# Fitting a minibinder to a helical surface of FAA hydrolase

The surface covered by this binder is a patch of helices and neighboring loops on fumarylacetoacetate (FAA) hydrolase from Pseudomonadota, where methionines and leucines lie among charged and polar side chains. The binder is a helical miniprotein of 63 residues.

Target sequence: MRWSTYVSPSDNKDRVGLVVGETIHGLAPGLTLIELLRMGGAALQDYAAAAIDRPSELIELSRASLRAPVPTPPSIRDFMAFEAHVKTSMRALNRELHPDWYQLPVFYFTNPVSARGAREAVKISPGSQAFDYELEVAAIIGSPGSDIAVEDARSHIAGFCLMADWSARDLQAREMQMGLGPSKGKDGAMSFGPFMVTPDELEERIVGHSHDMALSAFVNDKPYSSGNLADIYWSFAEMISYASRGTRLVTGDVIGSGTVGTGCIVELRTTSGPEAYPWLSEGDRVRLSADILGSIDVRIERGTEPLPLRR

Starting binder sequence: MSLREFLENPELVNDDEKLFEHIRDALDDPDADPDDAAFVAFLMSMFYYAFGEKFYNFFFIDR

Structure prediction before any mutation:
């Protein structure tokens, strides 16, 4: 099943819909995807069957005003789970990767209200001259849990979607000097969608603890990133188990994979130099894609001028 | 000297203290090339995995 949240043209309010081919089958108004996921049991399947048989409205997917599938997640945890991404930095430093990276998956919390749909424009962070994307996959939590064992973690996943972590590298650098962050480097926008895909649609892609799913990015129709979700070192099950330790995961929580190898401009600049991979500028088109998960396709807009903190 | 030029020099990149000083100077310079600042941010997110306790001691243990 493929689930989207879109702005209904009938009332200009957020609506949940089932994606069938190139068409969104809208549910009745007033239901959120989080509320639907909280019902549990066969509710998601029952609503999908009803949406196929008696949709409230039919919307063309390519023309829809999309939100993130979960427009305001309760939390977003973004991990660093791809070995290839980390090893690019190690090669640049002429160092071996420390064994501790293989012992503990690490994450940061980001801003849940910054979630955006797959086509919503993205503003450059105010004052940034080094704006970047990060090509990722997210898991969305269905069933709540705490202290979840790795072998039980998959049952807590409602679905997956494509994720973009928009990053201001120069702001991020300044924050890291203070030993607290990332925050302003990352909190402006996070794109999700176009839809959440339930795990059954990925069953034939399973490879070990992950999925054989090609990921790509294009900037102004030029190929930038190429990777595969199967290259992940820390599985979603392992990340969920760690994330739930000593706390609670709830329905609609987002677990981000981190950046796939080649999955951002700063990594590409590290390997191939700055001239081939300029930072994002106003008017740039960024298209991210993953097998089965669809595409994020956005315009980059000029950021606002930073207001002074002191007068 | 740009951080890229520094990293491409084996005599410089393999000296942990020279590298850490170059990074700190680039971060502290308000006139630093924005490209170096962004590149430093990416590398610093990984510094523990390259340097372990040396990173921690240089940047966070100060007496």
């Amino acid at each position: 099943m493929r689930w989207s949240t879109y702005v209904s043209p009938s009332d200009n309010k957020d609506r949940v819909g089932l994606v069938v081919g190139e068409t969104i089958h809208g549910l009745a108004p007033g239901l959120t995807l989080i509320e639907l996921l909280r019902m549990g049991g066969a509710a998601l399947q029952d609503y999908a069957a009803a949406a196929i048989d008696r949709p409230s409205e039919l919307i063309e997917l390519s023309r829809a005003s999309l939100r993130a599938p979960v427009p305001t997640p309760p939390s977003i945890r973004d991990f660093m789970a791809f070995e290839a991404h980390v090893k690019t930095s190690m090669r640049a430093l002429n160092r071996e990767l420390h064994p501790d990276w293989y012992q503990l998956p690490v994450f940061y919390f980001t801003n849940p209200v910054s979630a955006r749909g797959a086509r919503e424009a993205v503003k450059i962070s105010p004052g940034s001259q080094a704006f970047d994307y990060e090509l990722e996959v997210a898991a969305i939590i269905g069933s709540p849990g705490s202290d979840i064992a790795v072998e039980d973690a998959r049952s807590h996943i409602a679905g997956f979607c494509l994720m973009a972590d928009w990053s201001a590298r120069d702001l991020q650098a300044r924050e890291m000097q203070m030993g607290l962050g990332p925050s302003k480097g990352k909190d402006g926008a996070m794109s999700f969608g176009p839809f959440m895909v339930t795990p059954d649609e990925l069953e034939e892609r399973i490879v070990g603890h992950s999925h054989d799913m090609a990921l790509s990015a294009f900037v102004n129709d030029k190929p930038y990133s190429s990777g595969n979700l199967a290259d992940i070192y820390w599985s979603f099950a392992e990340m969920i188990s760690y994330a739930s330790r000593g706390t609670r995961l709830v329905t609609g929580d987002v677990i981000g994979s981190g950046t796939v190898g080649t999955g951002c401009i700063v990594e590409l600049r590290t390997t191939s130099g700055p001239e081939a991979y300029p930072w994002l500028s106003e008017g740039d088109r960024v298209r991210l894609s993953a097998d089965i998960l669809g595409s994020i396709d956005v315009r980059i807009e000029r950021g606002t001028e930073p207001l002074p903190l002191r007068r | 000297m740009s951080l890229r030029e520094f990293l491409e020099n084996p005599e410089l990149v393999n000296d942990d203290e020279k590298l850490f000083e170059h990074i700190r100077d680039a971060l502290d310079d308000p006139d630093a090339d924005p490209d170096d600042a962004a590149f430093v941010a990416f590398l610093m997110s990984m510094f523990y995995y390259a340097f372990g306790e040396k990173f921690y001691n240089f940047f966070f243990i100060d007496r």

All structures and binding effects described here are predicted by computation, and none is measured. Each design makes one or more replacements in the running best, which at first is the starting binder.

## The target helix around Ala173

A37L enlarges Ala37, in the binder's fourth helix. The starting binder has no reliable placement on the target, so the alanine's contacts are unknown. The modeled complex suggests that A37L tightens binding, and this design becomes the running best. Leu37 rests against target Asp170, Ala173 and Arg174, probably anchoring the helix by covering their nonpolar carbons.

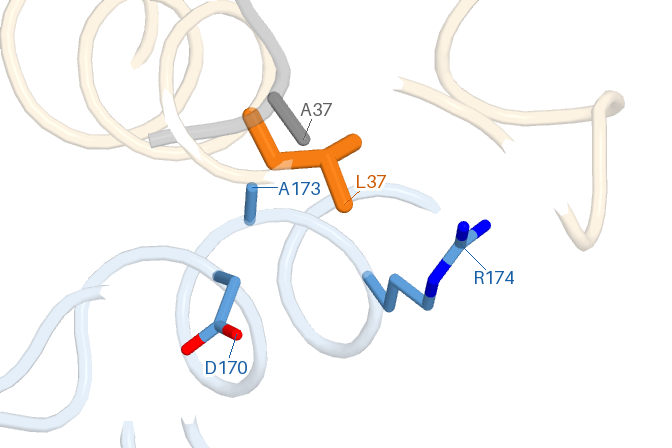
A37L beside target Asp170, Ala173 and Arg174, with the old side chain gray, the new one orange and target residues blue. Throughout, dashed lines are the polar contacts of just the one model drawn; the text goes by what most predictions agree on, which may be fewer bonds.

## Around target Leu93 and the adjoining loop

L19W/V40I changes binder Leu19, which grazes target Leu93 from the third helix, and Val40, which meets target Ala173 from the fourth. The result is likely a poorer binder than the running best, and it is set aside. Both new residues keep these partners, but binder Arg4 leaves target Pro274, binder Val13 leaves target Leu93, and binder Phe39 trades target Arg269 for Ala92. Added bulk may shift the binder, though neither replacement can be blamed alone.

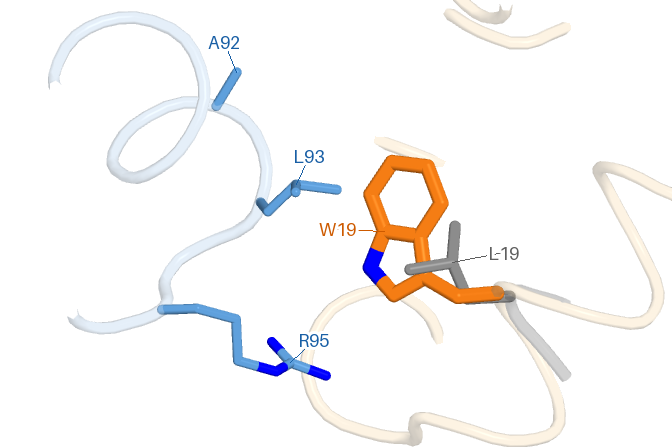
L19W with target Ala92, Leu93 and Arg95.

N14T/Y49I alters the binder's second and fourth helices. Asn14 hydrogen-bonds to target Asn94, while Tyr49 lies against target Met80, Leu97, His98, Asp100 and Trp101 and shares a backbone hydrogen bond with His98. With this pair, the binder may well bind less avidly, so neither replacement is kept. The model no longer settles on a placement. Losing the broad aromatic ring, the asparagine's hydrogen bond or both could be responsible.

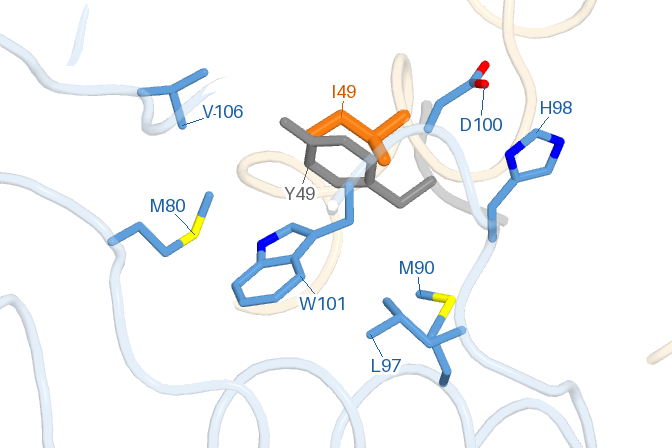
Y49I among target Met80, Leu97, His98, Asp100 and Trp101.

M46F replaces a methionine in the binder's fourth helix that touches target Met80, Val86, Ser89 and Met90. Against the running best, this variant wins on predicted affinity and is carried forward with A37L. Phe46 keeps target Met80, Val86 and Ser89, and exchanges Met90 for His85. A rigid ring plausibly fills this site while giving up less freedom than a flexible methionine.

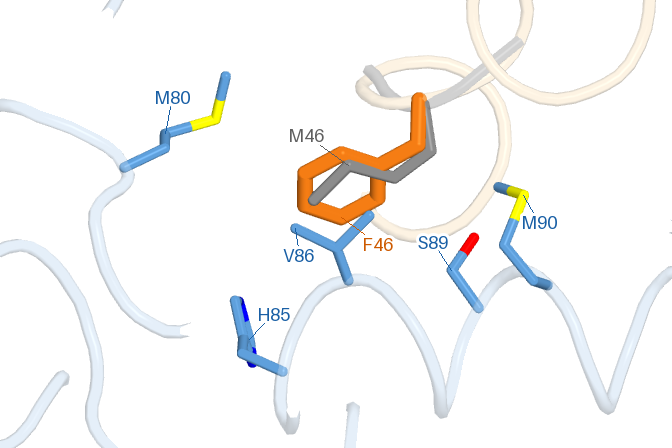
M46F with target Met80, His85, Val86, Ser89 and Met90.

One turn along the binder helix, A50K replaces an alanine nestled against target Met90 and Arg95. The modeled complex suggests that binding loosens greatly, and the alanine stays. Lys50 touches the same residues, but hydrogen bonds disappear between binder Pro30 and target Arg174 and between binder Tyr48 and target Asp100. Lysine is probably too long for the space, and its positive charge near Arg95 may add to the cost.

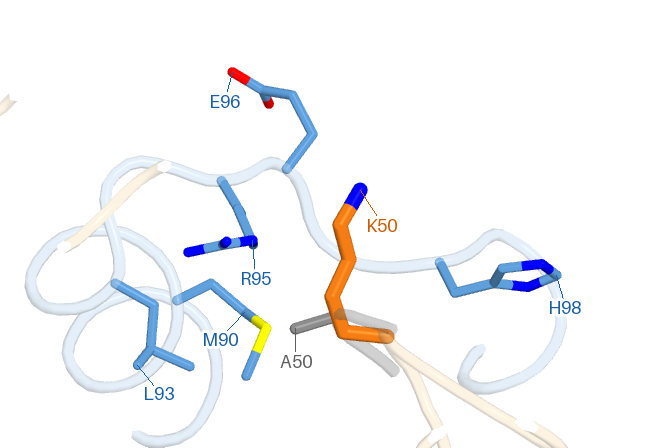
A50K near target Met90, Leu93, Arg95, Glu96 and His98.

## The target stretch from Arg169 to Gln177

Binder Ala41, in the fourth helix, sits against target Arg169, Gln172 and Ala173. A41L likely makes a far poorer binder than the running best and is dropped. No dependable placement remains from which to read contacts. The alanine may already fill the gap between the two helices, so the same exchange that helps at position 37 would wedge them apart here.

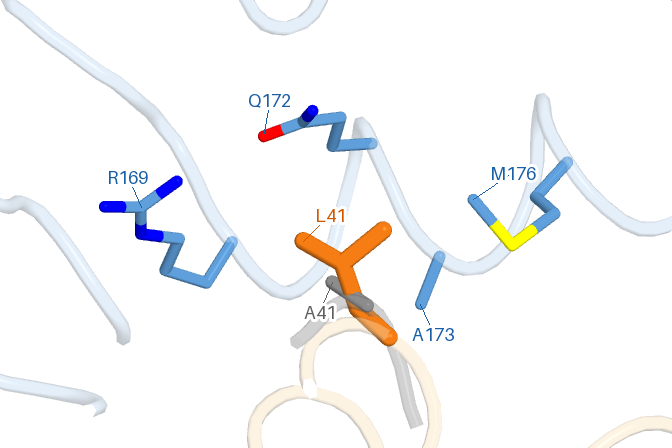
A41L facing target Arg169, Gln172, Ala173 and Met176.

D28P replaces an aspartate in the binder's third helix that only brushes target Gln177. With D28P, the binder may well hold the target less avidly, and Asp28 is retained. Pro28 lightly touches target Arg174 and Gln177, while binder Val13, Phe39 and Ala41 lose target Leu93, Arg269 and Arg169, respectively. Proline lacks a backbone amide hydrogen and may distort the helix enough to disturb distant contacts.

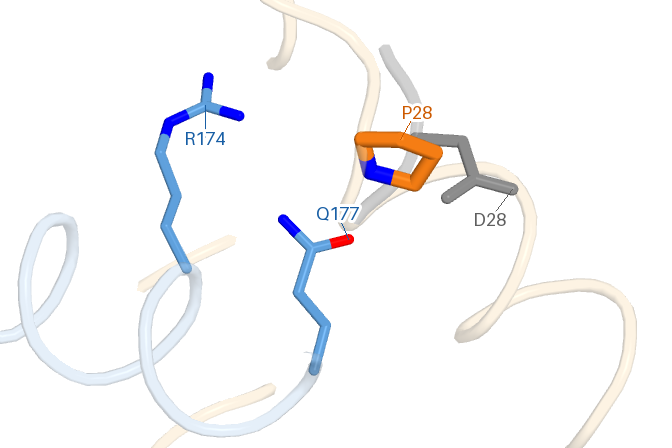
D28P next to target Arg174 and Gln177.

A41R puts a long, charged side chain where binder Ala41 meets target Arg169, Gln172 and Ala173. Against the running best, it loses heavily on predicted affinity and is discarded. Of those partners Arg41 keeps only Ala173, and binder Leu27 loses its contact with target Ala173 and its backbone hydrogen bond to Arg174. Since leucine also fares badly here, size is a likelier cause than charge.

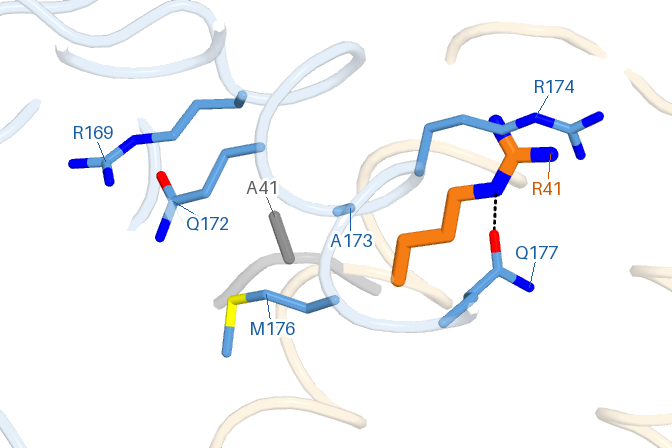
A41R with target Arg169, Gln172, Ala173, Arg174, Met176 and Gln177.

## The patch at target Met90, Leu93 and Arg95

F51L removes a ring in the binder's fourth helix that leans on target Leu93 and Arg95. The modeled complex points to much looser binding, so Phe51 stays. Leu51 still reaches Arg95 but not Leu93, and binder Pro30 loses its backbone hydrogen bond to target Arg174. Leucine seems to lack the shape needed to bridge both partners.

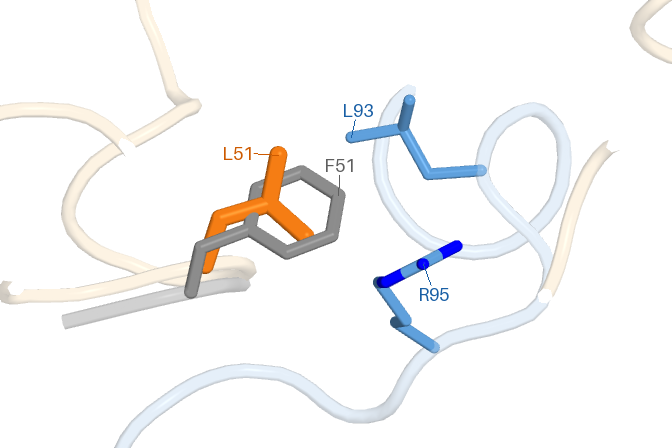
F51L beside target Leu93 and Arg95.

F51W offers a larger ring in place of the same phenylalanine between target Leu93 and Arg95. This is likely a much poorer binder than the running best, and it is not kept. Trp51 touches both residues, but binder Val13 loses its contact with Leu93 and its backbone hydrogen bond to Arg95. Together, the two designs suggest a site closely matched to phenylalanine.

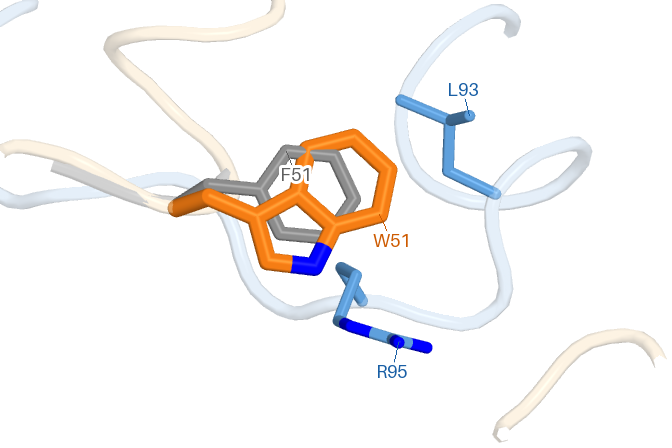
F51W beside target Leu93 and Arg95.

A50I places a branched, uncharged side chain where binder Ala50 meets target Met90 and Arg95. The binder may well bind far less avidly, and the running best stands. Ile50 adds a contact with target Leu93, yet binder Arg4, Asn14 and Pro30 lose hydrogen bonds to target Arg269, Asn94 and Arg174, respectively. As with lysine, bulk probably unseats the binder, so a local gain in contact can mislead.

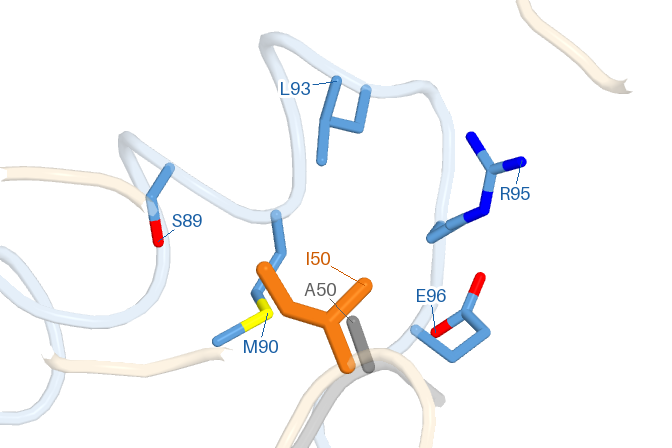
A50I among target Ser89, Met90, Leu93, Arg95 and Glu96.

## The target's Gly179 loop and Met90 patch

F47M/F60Y replaces two binder phenylalanines: Phe47 in the fourth helix, which contacts target Leu93, and Phe60 in the fifth, which lies on target Gly179. The variant wins on predicted affinity and becomes the running best. Met47 only skims Leu93, while Tyr60 keeps Gly179 and adds a hydrogen bond to the backbone of target Met176. That bond is a plausible source of the gain, but neither replacement is tested alone.

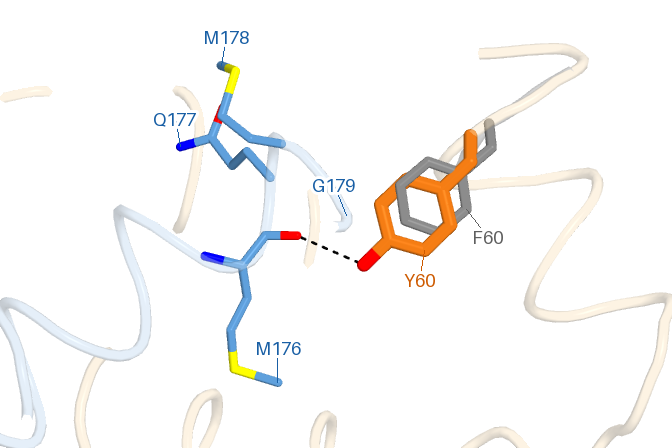
F60Y with target Met176, Gln177, Met178 and Gly179.

A50I is now made in this new running best, where binder Ala50 still adjoins target Met90 and Arg95. The modeled complex suggests sharply loosened binding, and the replacement is rejected. Ile50 keeps both neighbors, but binder Ala41, Tyr49 and Phe51 lose target Arg169, Leu97 and Leu93, respectively. The apparent lack of room persists in this background.

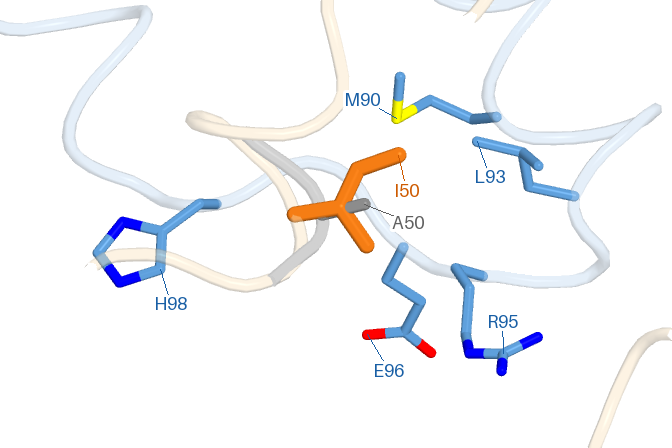
A50I near target Met90, Leu93, Arg95, Glu96 and His98.

Y60R replaces the binder tyrosine that covers target Gly179 and hydrogen-bonds to the Met176 backbone. It likely gives a far poorer binder than the running best, so Tyr60 remains. Arg60 makes no lasting contact with the target. A flat ring, whether phenylalanine or tyrosine, probably settles on the glycine's exposed backbone more readily than a flexible, charged chain.

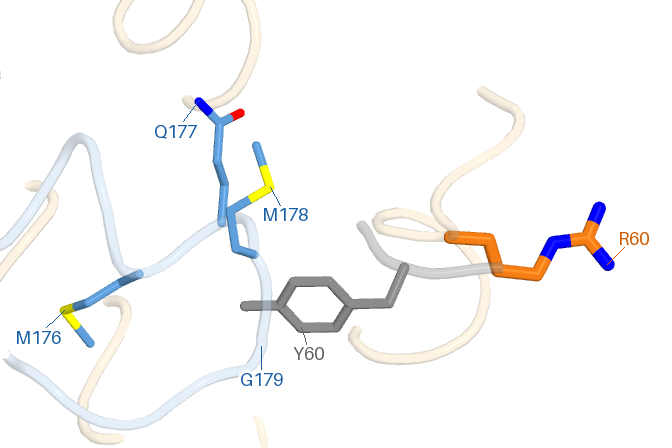
Y60R with target Met176, Gln177, Met178 and Gly179.

A50F brings an aromatic ring to binder Ala50's place against target Met90 and Arg95. With it, the binder may well bind much less avidly, and alanine is kept. Phe50 also reaches target Glu96, but hydrogen bonds are lost from binder Arg4 to target Arg269 and from binder Leu27 to target Gln177. Charged, branched and aromatic replacements all fare badly here, which points to a limit on size.

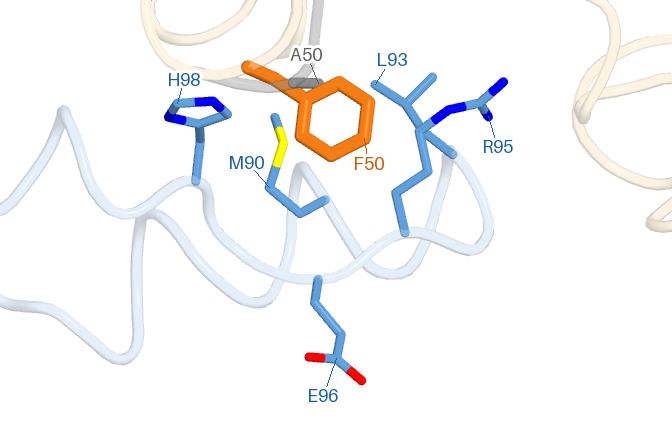
A50F near target Met90, Leu93, Arg95, Glu96 and His98.

## Between target Met80 and Met176

S45V replaces a serine in the binder's fourth helix that makes only glancing contact with target Gln172 and Met176. The variant roughly ties on predicted affinity, leaving the running best unchanged. Val45 fits against target Met80 and Met176. These contacts look chemically suitable and do not explain the absence of a gain.

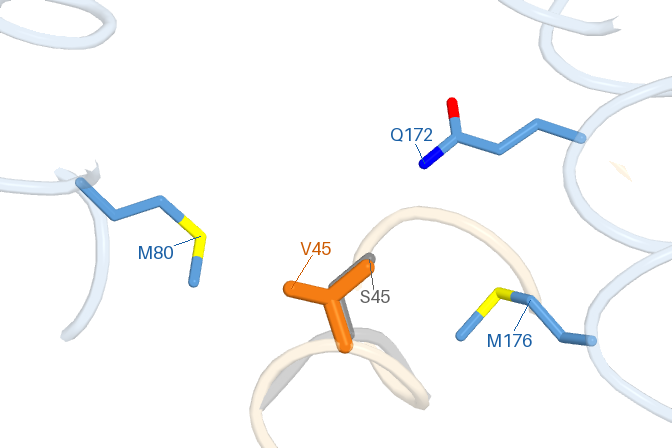
S45V with target Met80, Gln172 and Met176.

## The whole interface

The best design overall carries A37L/M46F/F47M/F60Y. It is predicted to bind far better than the starting binder, and its interface is modeled with confidence.

Final binder sequence: MSLREFLENPELVNDDEKLFEHIRDALDDPDADPDDLAFVAFLMSFMYYAFGEKFYNFFYIDR

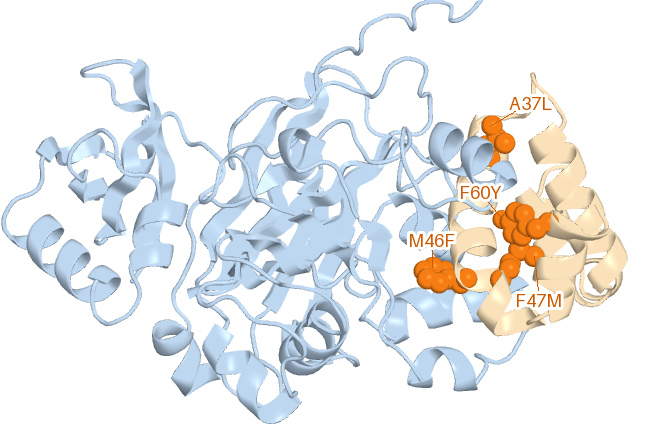
The final complex, with the target pale blue, the binder pale orange and side chains that differ from the start shown as orange spheres.

The predictions favor a binder whose fourth helix carries the interface with side chains sized to each site. They prefer leucine at position 37 against target Ala173 and its neighbors, phenylalanine at 46 against target Met80, His85, Val86 and Ser89, and phenylalanine at 51 across target Leu93 and Arg95. Binder Phe42 and Tyr49 also make broad contacts, although the former is never varied and the latter only in a pair. In the fifth helix, the favored design has tyrosine at 60 over target Gly179, introduced together with methionine at 47.

Polar contacts surround this modeled core, including salt bridges from binder Asp16 to target Arg95 and from binder Asp35 to target Arg269. Hydrogen bonds from binder Arg4, Val13, Asn14, Leu27 and Pro30 appear worth preserving, since poorer designs often lose some of them.

The predictions argue against enlarging the alanines at binder positions 41 and 50, resizing the side chain at 51, placing proline at 28 or exchanging the ring at 60 for arginine. They favor larger nonpolar side chains where the target appears to leave room, and alanine where the two proteins already sit close together.